# Editing a nanobody against CheW

The target is the bacterial chemotaxis protein CheW: MTDEKKSAEIVQLVVAELSREEYGIPITQVQEIIKIPEITRIPNMPEFIEGVINLRGKIIPIIDLRKRFKLTQKQKDEEARIVITTIGGQPVGLVADSVSEVIRLSAEAIDPVPSVISHINSEYLSGVGKLDKRIIILLNMEKVLNDLEKNSLRRIERETTAETESNG

The starting binder is a nanobody: QVQLQESGGGLVQAGGSLRLSCAASGNIDAFYFMGWYRQAPGKEREFVAAILDDGKTLYADSVKGRFTISRDNAKNTVYLQMNSLKPEDTAVYYCASGLGAYWGQGTQVTVSS

The two are predicted to dock like this:
């Protein structure tokens, strides 16, 4: 693939707010956006794993991005949302302070992650988009969880799916 | 399975209005993220608008202020009110739903000068 033919690419991003920063999630990876329901805690998981929810019979793990990114914790209010995305081929919910809009960025408006964002592992991020005077931090869905964490979530999803199929 | 059926497309002059409807059937437990996408000839499908089950809405920049999405949970139906239509809004409009990215068959909207 030649780089000279990519100048017209547009990505649409769901903008989620987290600690006064704007994070972008590709709209094609967003399955649902819901209010935070009662979350069932799973013992022996890392602290950033809030637990699971049952969404129409499907068990979906929920990640607290403030904890994952080691940001200051705050009490969730009525603006808080779970953005259900796909990570490692399975649905995963991400807690955000709010979800405000969908924006369009050209690939040319996306720069590499600057090292000044030192409290967040740059592998969790795929770039930084500029829109007017706003900075949109793009999440790298494939890197927000490490391989061990992905395998743990696949086990939960697989076990739930296998239970459903064995009844048929 | 979820089935989505769009209606309300047609031909309209620039500056005019149309209202699209999307009726959902099948497993009708609440769809938390219902939305509209569109695809113009020779272009990739793009997001237009979405509505959550509590009424919160999201819009693409290009339609904000002109389009309004709404839903009737009792009818499992989502509406897209399109005002101040422009020739650039000409496309096939698709309804889409929650987990699993279900799609309708699409409805043609043509905006003439």
């Amino acid at each position: 693939m030649t780089d000279e033919k990519k100048s017209a690419e547009i990505v649409q991003l769901v903008v989620a707010e987290l600690s006064r920063e704007e994070y972008g999630i590709p709209i094609t990876q967003v399955q649902e956006i819901i209010k935070i329901p009662e979350i069932t805690r799973i013992p022996n998981m890392p602290e950033f794993i809030e637990g699971v929810i049952n969404l129409r019979g499907k068990i979906i793990p929920i990640i607290d991005l403030r904890k994952r990114f080691k940001l200051t914790q705050k009490q969730k209010d009525e603006e808080a949302r779970i953005v259900i995305t796909t990570i490692g081929g399975q649905p995963v919910g991400l807690v955000a302070d709010s979800v405000s809009e969908v924006i369009r960025l050209s690939a040319e408006a996306i720069d590499p992650v600057p090292s000044v964002i030192s409290h967040i592992n740059s592998e969790y991020l795929s770039g930084v988009g500029k829109l007017d005077k706003r900075i949109i931090i793009l999440l790298n869905m494939e890197k927000v969880l490490n391989d061990l964490e992905k395998n743990s979530l696949r086990r939960i999803e697989r076990e739930t799916t296998a239970e459903t199929e064995s009844n048929g | 399975q979820v089935q989505l059926q769009e209606s309300g497309g047609g031909l309209v002059q620039a500056g005019g209005s149309l209202r699209l409807s999307c009726a959902a059937s099948g497993n009708i437990d609440a769809f938390y993220f219902m939305g509209w996408y569109r695809q113009a000839p020779g272009k990739e499908r793009e997001f237009v608008a979405a509505i959550l089950d509590d009424g919160k809405t999201l819009y693409a920049d290009s339609v904000k202020g002109r389009f309004t999405i709404s839903r009737d949970n009792a009818k499992n139906t989502v509406y897209l009110q399109m005002n101040s239509l422009k020739p650039e809004d000409t496309a096939v409009y698709y309804c889409a739903s929650g987990l699993g990215a279900y799609w309708g068959q699409g409805t043609q909207v043509t905006v003439s000068s």

The site on CheW is built mostly from strands. It mixes hydrophobic side chains (I27, V30, I33, V99, V102) with charged ones (E32, K35, R56, R81, E101, R104). Residues are numbered sequentially along each chain, not by an antibody scheme.

All structures and binding effects here come from computation, not experiment. Each round edits the template, meaning the best design so far.

## Round 1: Y32A

Binder Y32, in CDR1, rests against target E32, I34 and L55. What happens when it shrinks to alanine?

Predicted binding is sharply reduced, and the template stays. The variant cannot be placed reliably, which suggests that the starting interface depends on this ring.

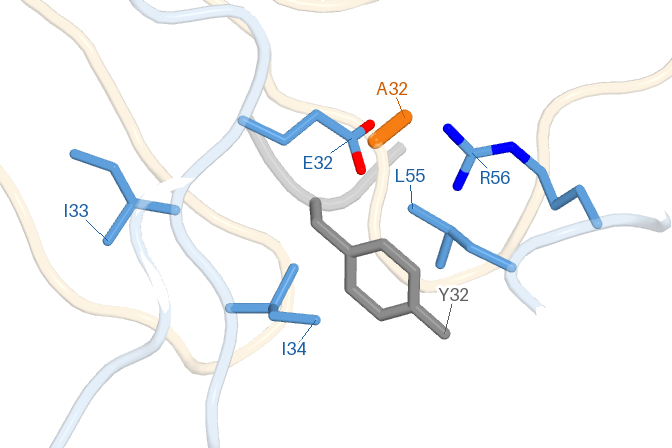
Y32A laid onto the template's pose, with the old side chain gray, the new one orange and target E32, I34, L55 and R56 blue. Throughout, dashed lines are the polar contacts of just the one model drawn; the discussion ignores those that don't recur across predictions.

## Round 2: K56F

In CDR2, binder K56 hydrogen-bonds to the backbone of target V99 and sits near target R81, another positive charge. How does phenylalanine fare here?

It brings a large predicted gain, and K56F enters the template. F56 lies against R81 and V99, probably replacing repulsion with packing, since an aromatic face suits both arginine and valine. Binder Y32 also gains hydrogen bonds to target E32 and R56, and binder Y59 pairs backbones with target V102.

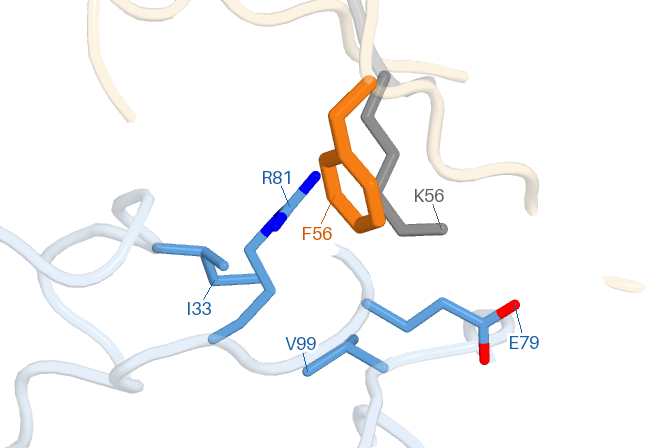
K56F beside target I33, E79, R81 and V99.

## Round 3: D29E + F56Q

Binder D29 grazes target R56, while F56 covers target R81 and V99. What do a longer acid and a glutamine do?

The modelled interface deteriorates badly, so neither is kept. E29 finds no lasting partner. Q56 hydrogen-bonds to R81 and the V99 backbone, but binder Y32 loses both hydrogen bonds and binder L58 leaves target V102. Polar bonds seem a poor substitute for the ring.

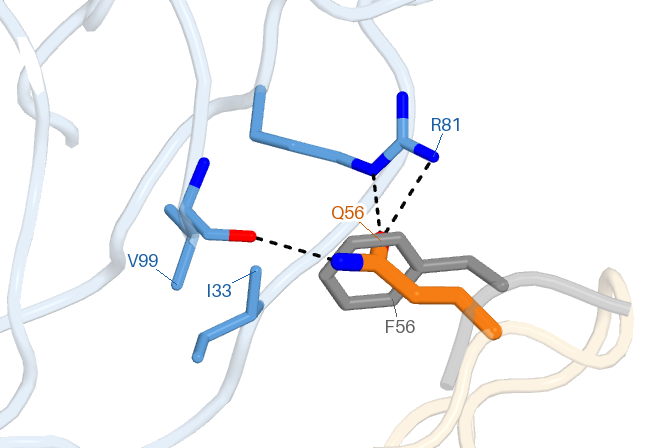
F56Q beside target I33, R81 and V99.

## Round 4: D54L + F56P

Binder D54 touches target K35 and forms a salt bridge with target R81, which F56 also contacts. Can leucine and proline take their places?

The pair is expected to hurt greatly and is dropped. No dependable pose emerges. Both contacts with R81 are presumably lost, and proline may distort CDR2.

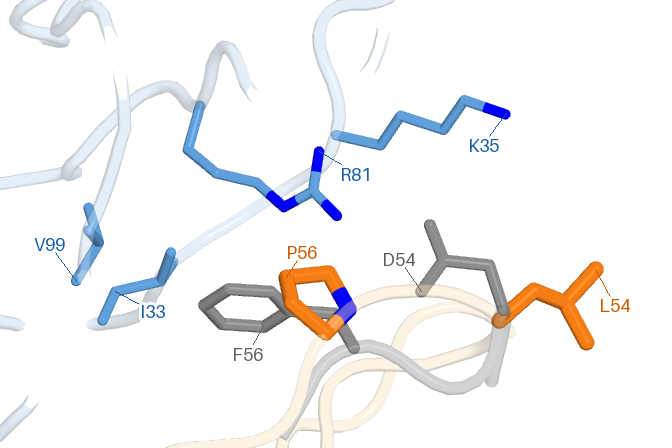
D54L + F56P on the template's pose, near target I33, K35, R81 and V99.

## Round 5: F56L + L58R

Binder F56 meets target R81 and V99, and L58 lies along the strand bearing target V102. What follows from leucine at 56 and arginine at 58?

A large predicted loss follows, leaving the template as it is. The variant's placement is uncertain. Removing the ring could be responsible, as could putting a charge against valine.

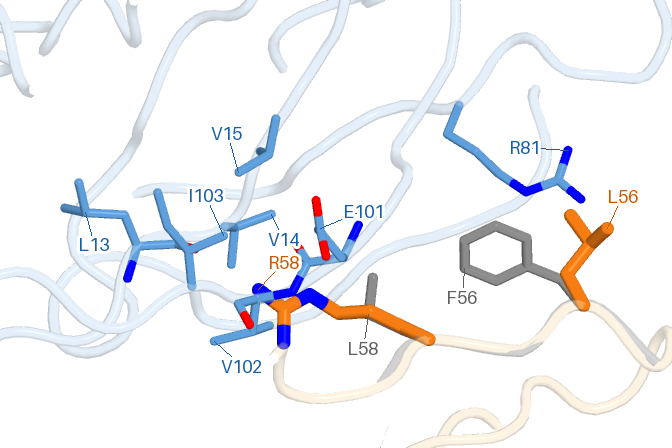
F56L + L58R on the template's pose, near target V14, R81, E101 and V102.

## Round 6: F33Q + L52M

Binder F33 now only brushes target I33, and binder L52 scarcely reaches target I33, I34 and R81. Do glutamine and methionine change anything?

Predicted binding is improved, and both edits join the template. Q33 settles against target E32 and M52 against target I33, although binder Y32 loses its hydrogen bond to E32. Firmer contact at two loose positions is the likely reason, but neither edit is tested alone.

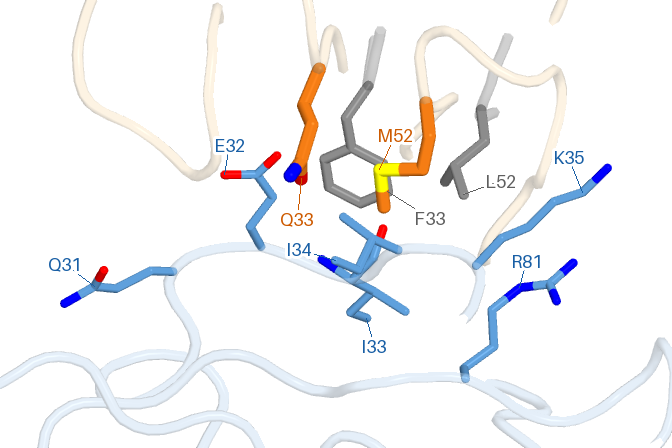
F33Q + L52M beside target E32, I33, I34 and R81.

## Round 7: Y32W + L58N

Binder Y32 leans on target R56, and L58 on target E101 and V102. How do a larger ring and a small amide compare?

They are expected to hurt considerably and are discarded. With no trustworthy pose, the cause is open, though asparagine would offer V102 less hydrophobic surface.

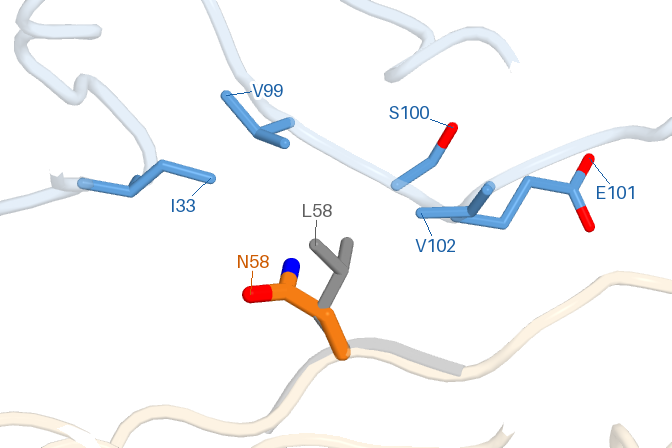
L58N on the template's pose, near target V99, E101 and V102.

## Round 8: F56E + L58Y

Binder F56 now contacts target I33, R81 and V99, next to L58 on target E101 and V102. What if they become glutamate and tyrosine?

Predicted binding falls steeply, and the template stands. No convincing complex forms in the model. Glutamate could in principle pair with R81, but probably suits I33 and V99 poorly, and tyrosine may crowd the neighbouring strand.

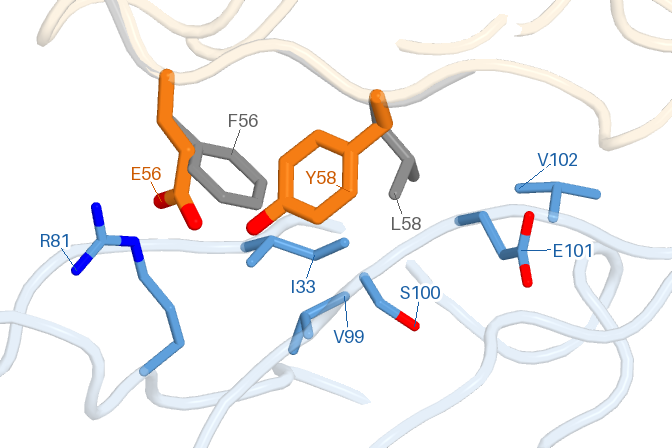
F56E + L58Y on the template's pose, near target I33, R81, V99 and V102.

## Round 9: Y32F + L58N

Binder Y32, against target R56, loses only its hydroxyl, while L58, against target E101 and V102, again becomes asparagine. What is the effect?

This is another large predicted loss, with no reliable pose, and it is set aside. Its recurrence with a milder edit at 32 casts suspicion on L58N without isolating it.

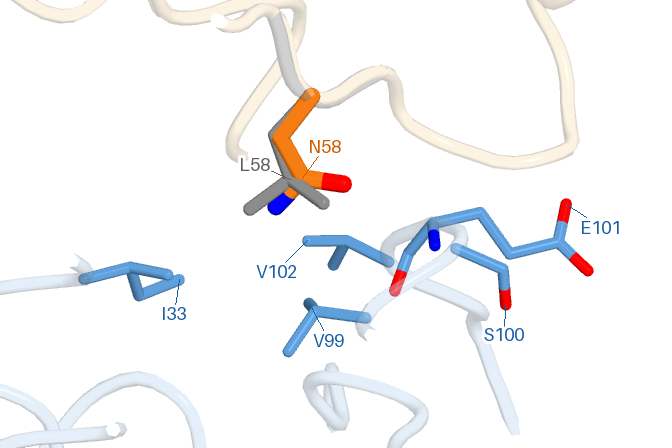
L58N on the template's pose, with target I33, E101 and V102.

## Round 10: Q33V + L99I

Binder Q33 touches target E32, and binder L99, in CDR3, touches target Q31. What comes of two beta-branched replacements?

The modelled interface improves, and this becomes the template. V33 keeps the E32 contact, while I99 reaches target I27 and V30 as well as Q31. Binder M52 also meets E32, though binder E46 loses its packing against target R104. Wider hydrophobic coverage may explain the gain, but the edits share the credit.

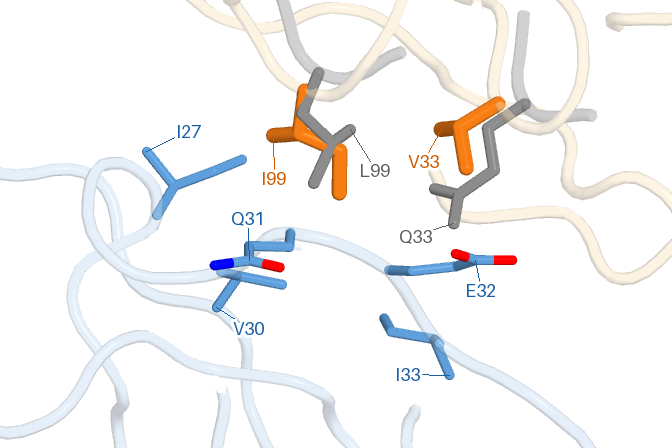
Q33V + L99I beside target I27, V30, Q31 and E32.

## Round 11: I99F

Binder I99 spans target I27, V30 and Q31. Does an aromatic ring make a difference?

Predicted binding is essentially unchanged, so isoleucine stays. F99 covers the same residues, while binder E46 and L58 gain packing against target R104 and V14, respectively. The patch appears to accept either hydrophobic shape.

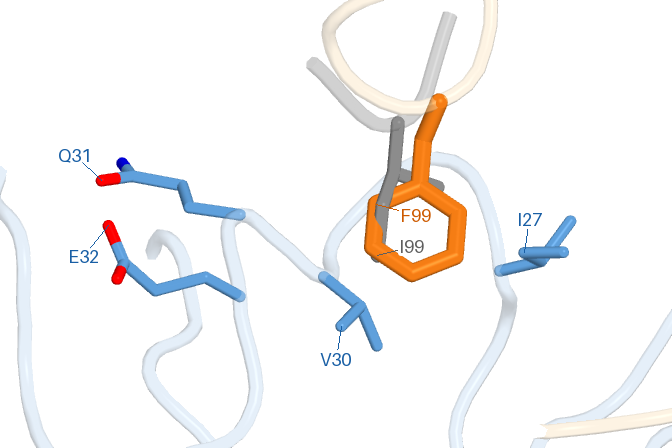
I99F beside target I27, V30, Q31 and E32.

## Round 12: F56L + I99S

Binder F56 sits on target I33, R81 and V99, and binder I99 on target I27, V30 and Q31. How do smaller side chains fare?

Predicted binding is greatly reduced, and neither edit is retained. The pose is unresolved, plausibly because two hydrophobic contacts are weakened at once.

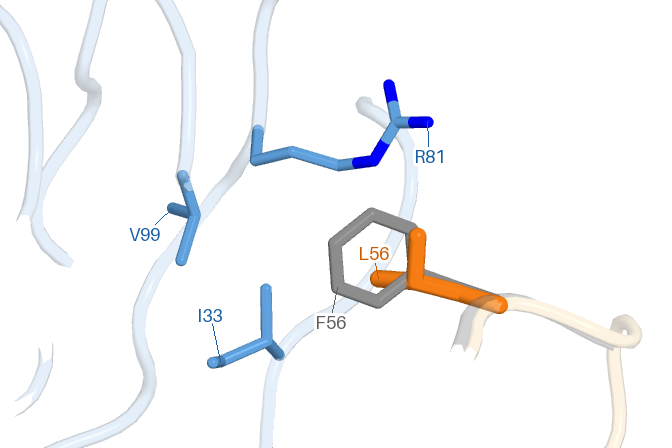
F56L beside target I33, R81 and V99.

## Round 13: Y32W + I99V

Binder Y32 contacts target R56, and I99 the patch around target V30. What if the first grows and the second shrinks?

The result is a predicted loss, and the template holds. W32 still meets R56, and binder D54 gains contact with target K35, but the new valine has no stable partner. It may be too short to reach the patch.

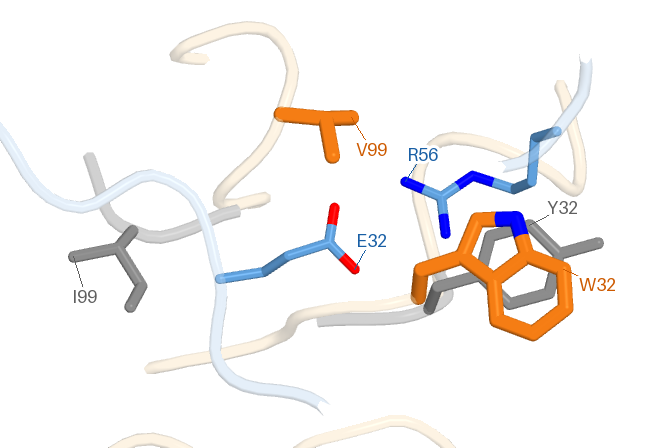
Y32W + I99V near target E32 and R56, with the template laid onto the variant's pose.

## Round 14: Y32A + I99F

With binder Y32 on target R56 and I99 on target I27, V30 and Q31, what happens when one position loses a ring and the other gains one?

There is little predicted change, and the template is kept. A32 only skims target E32 and R56, F99 holds the patch, and binder M52 slips off E32. Tyrosine seems less important than in round 1, perhaps because other contacts now secure the pose.

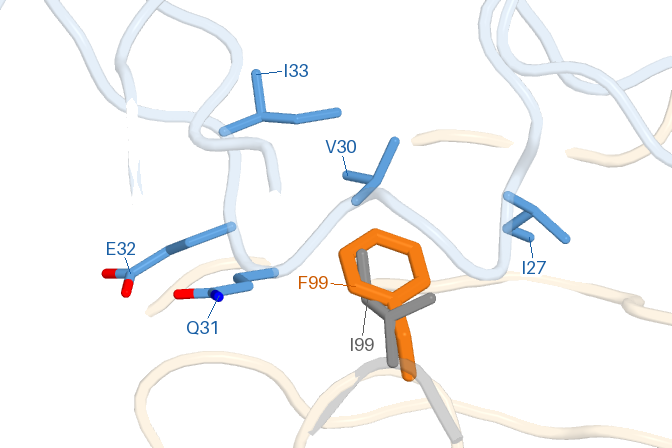
I99F beside target I27, V30, Q31 and I33.

## Round 15: F56Q

Binder F56 presses against target I33, R81 and V99. What does glutamine do as the only edit?

It is expected to hurt severely and is not adopted. The binder has no well-defined placement, supporting the idea that the ring anchors this part of the interface.

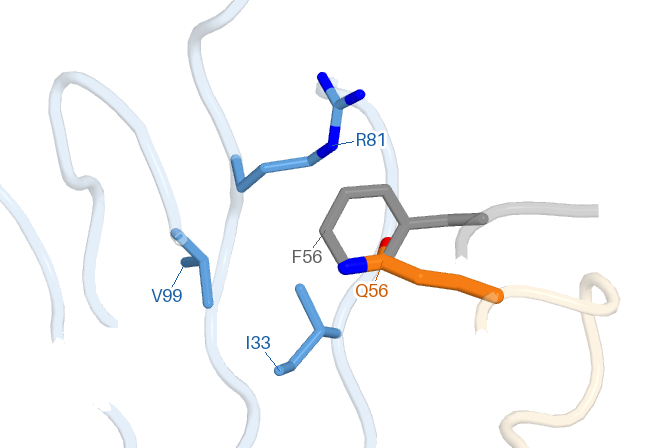
F56Q with target I33, R81 and V99.

## Round 16: Y32A + A101G

Binder Y32 rests on target R56, while binder A101, in CDR3, makes no consistent contact. Does trimming both matter?

Predicted binding stays about level, and the template remains. A32 still contacts R56, and G101 remains uninvolved. Binder E46 and L58 add packing against target R104 and I33, respectively, which may offset any cost.

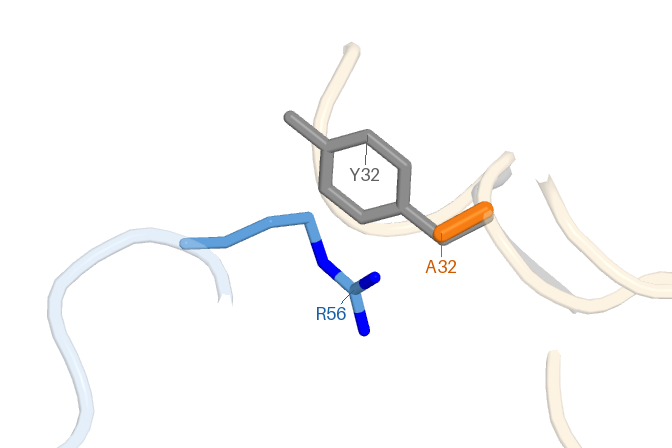
Y32A beside target R56.

## What CheW wants from a binder

The best design comes from round 10 and carries F33V + L52M + K56F + L99I, a large predicted gain over the start with a confidently modelled interface.

Its sequence is: QVQLQESGGGLVQAGGSLRLSCAASGNIDAFYVMGWYRQAPGKEREFVAAIMDDGFTLYADSVKGRFTISRDNAKNTVYLQMNSLKPEDTAVYYCASGIGAYWGQGTQVTVSS

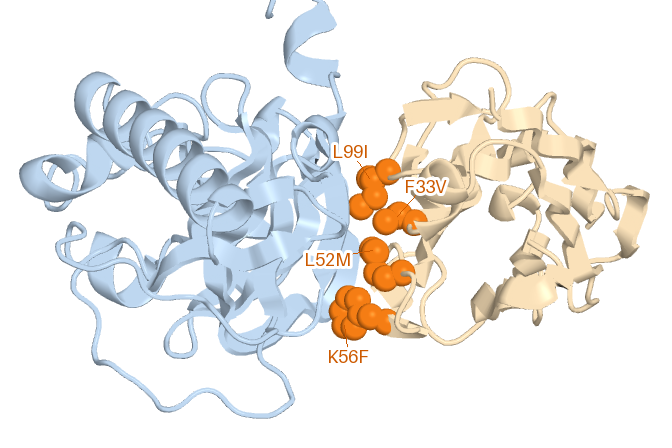
The final complex, with CheW pale blue, the binder pale orange and side chains that differ from the start as orange spheres.

Above all, the predictions favor phenylalanine at binder position 56, against target I33, R81 and V99. At binder 99 they favor isoleucine or phenylalanine, hydrophobic side chains that reach target I27 and V30. Binder L58 appears to suit target E101 and V102, although it is only ever replaced alongside another edit. Binder V33 and M52 add packing around target E32 and I33, each having arrived as half of a pair.

Unedited residues complete the modelled interface. Binder F47 lies on target I27 and V102, binder Y59 and D61 make backbone hydrogen bonds with V102, and binder E46 and K64 form salt bridges with target R104 and E101, respectively.

The predictions argue against lysine or glutamine at binder 56 and, from paired edits only, against leucine, proline or glutamate there, replacing L58, or shrinking position 99 to valine or serine. Binder Y32 matters in the starting design but tolerates alanine in later combinations, so a residue's predicted value needs rechecking as the interface changes.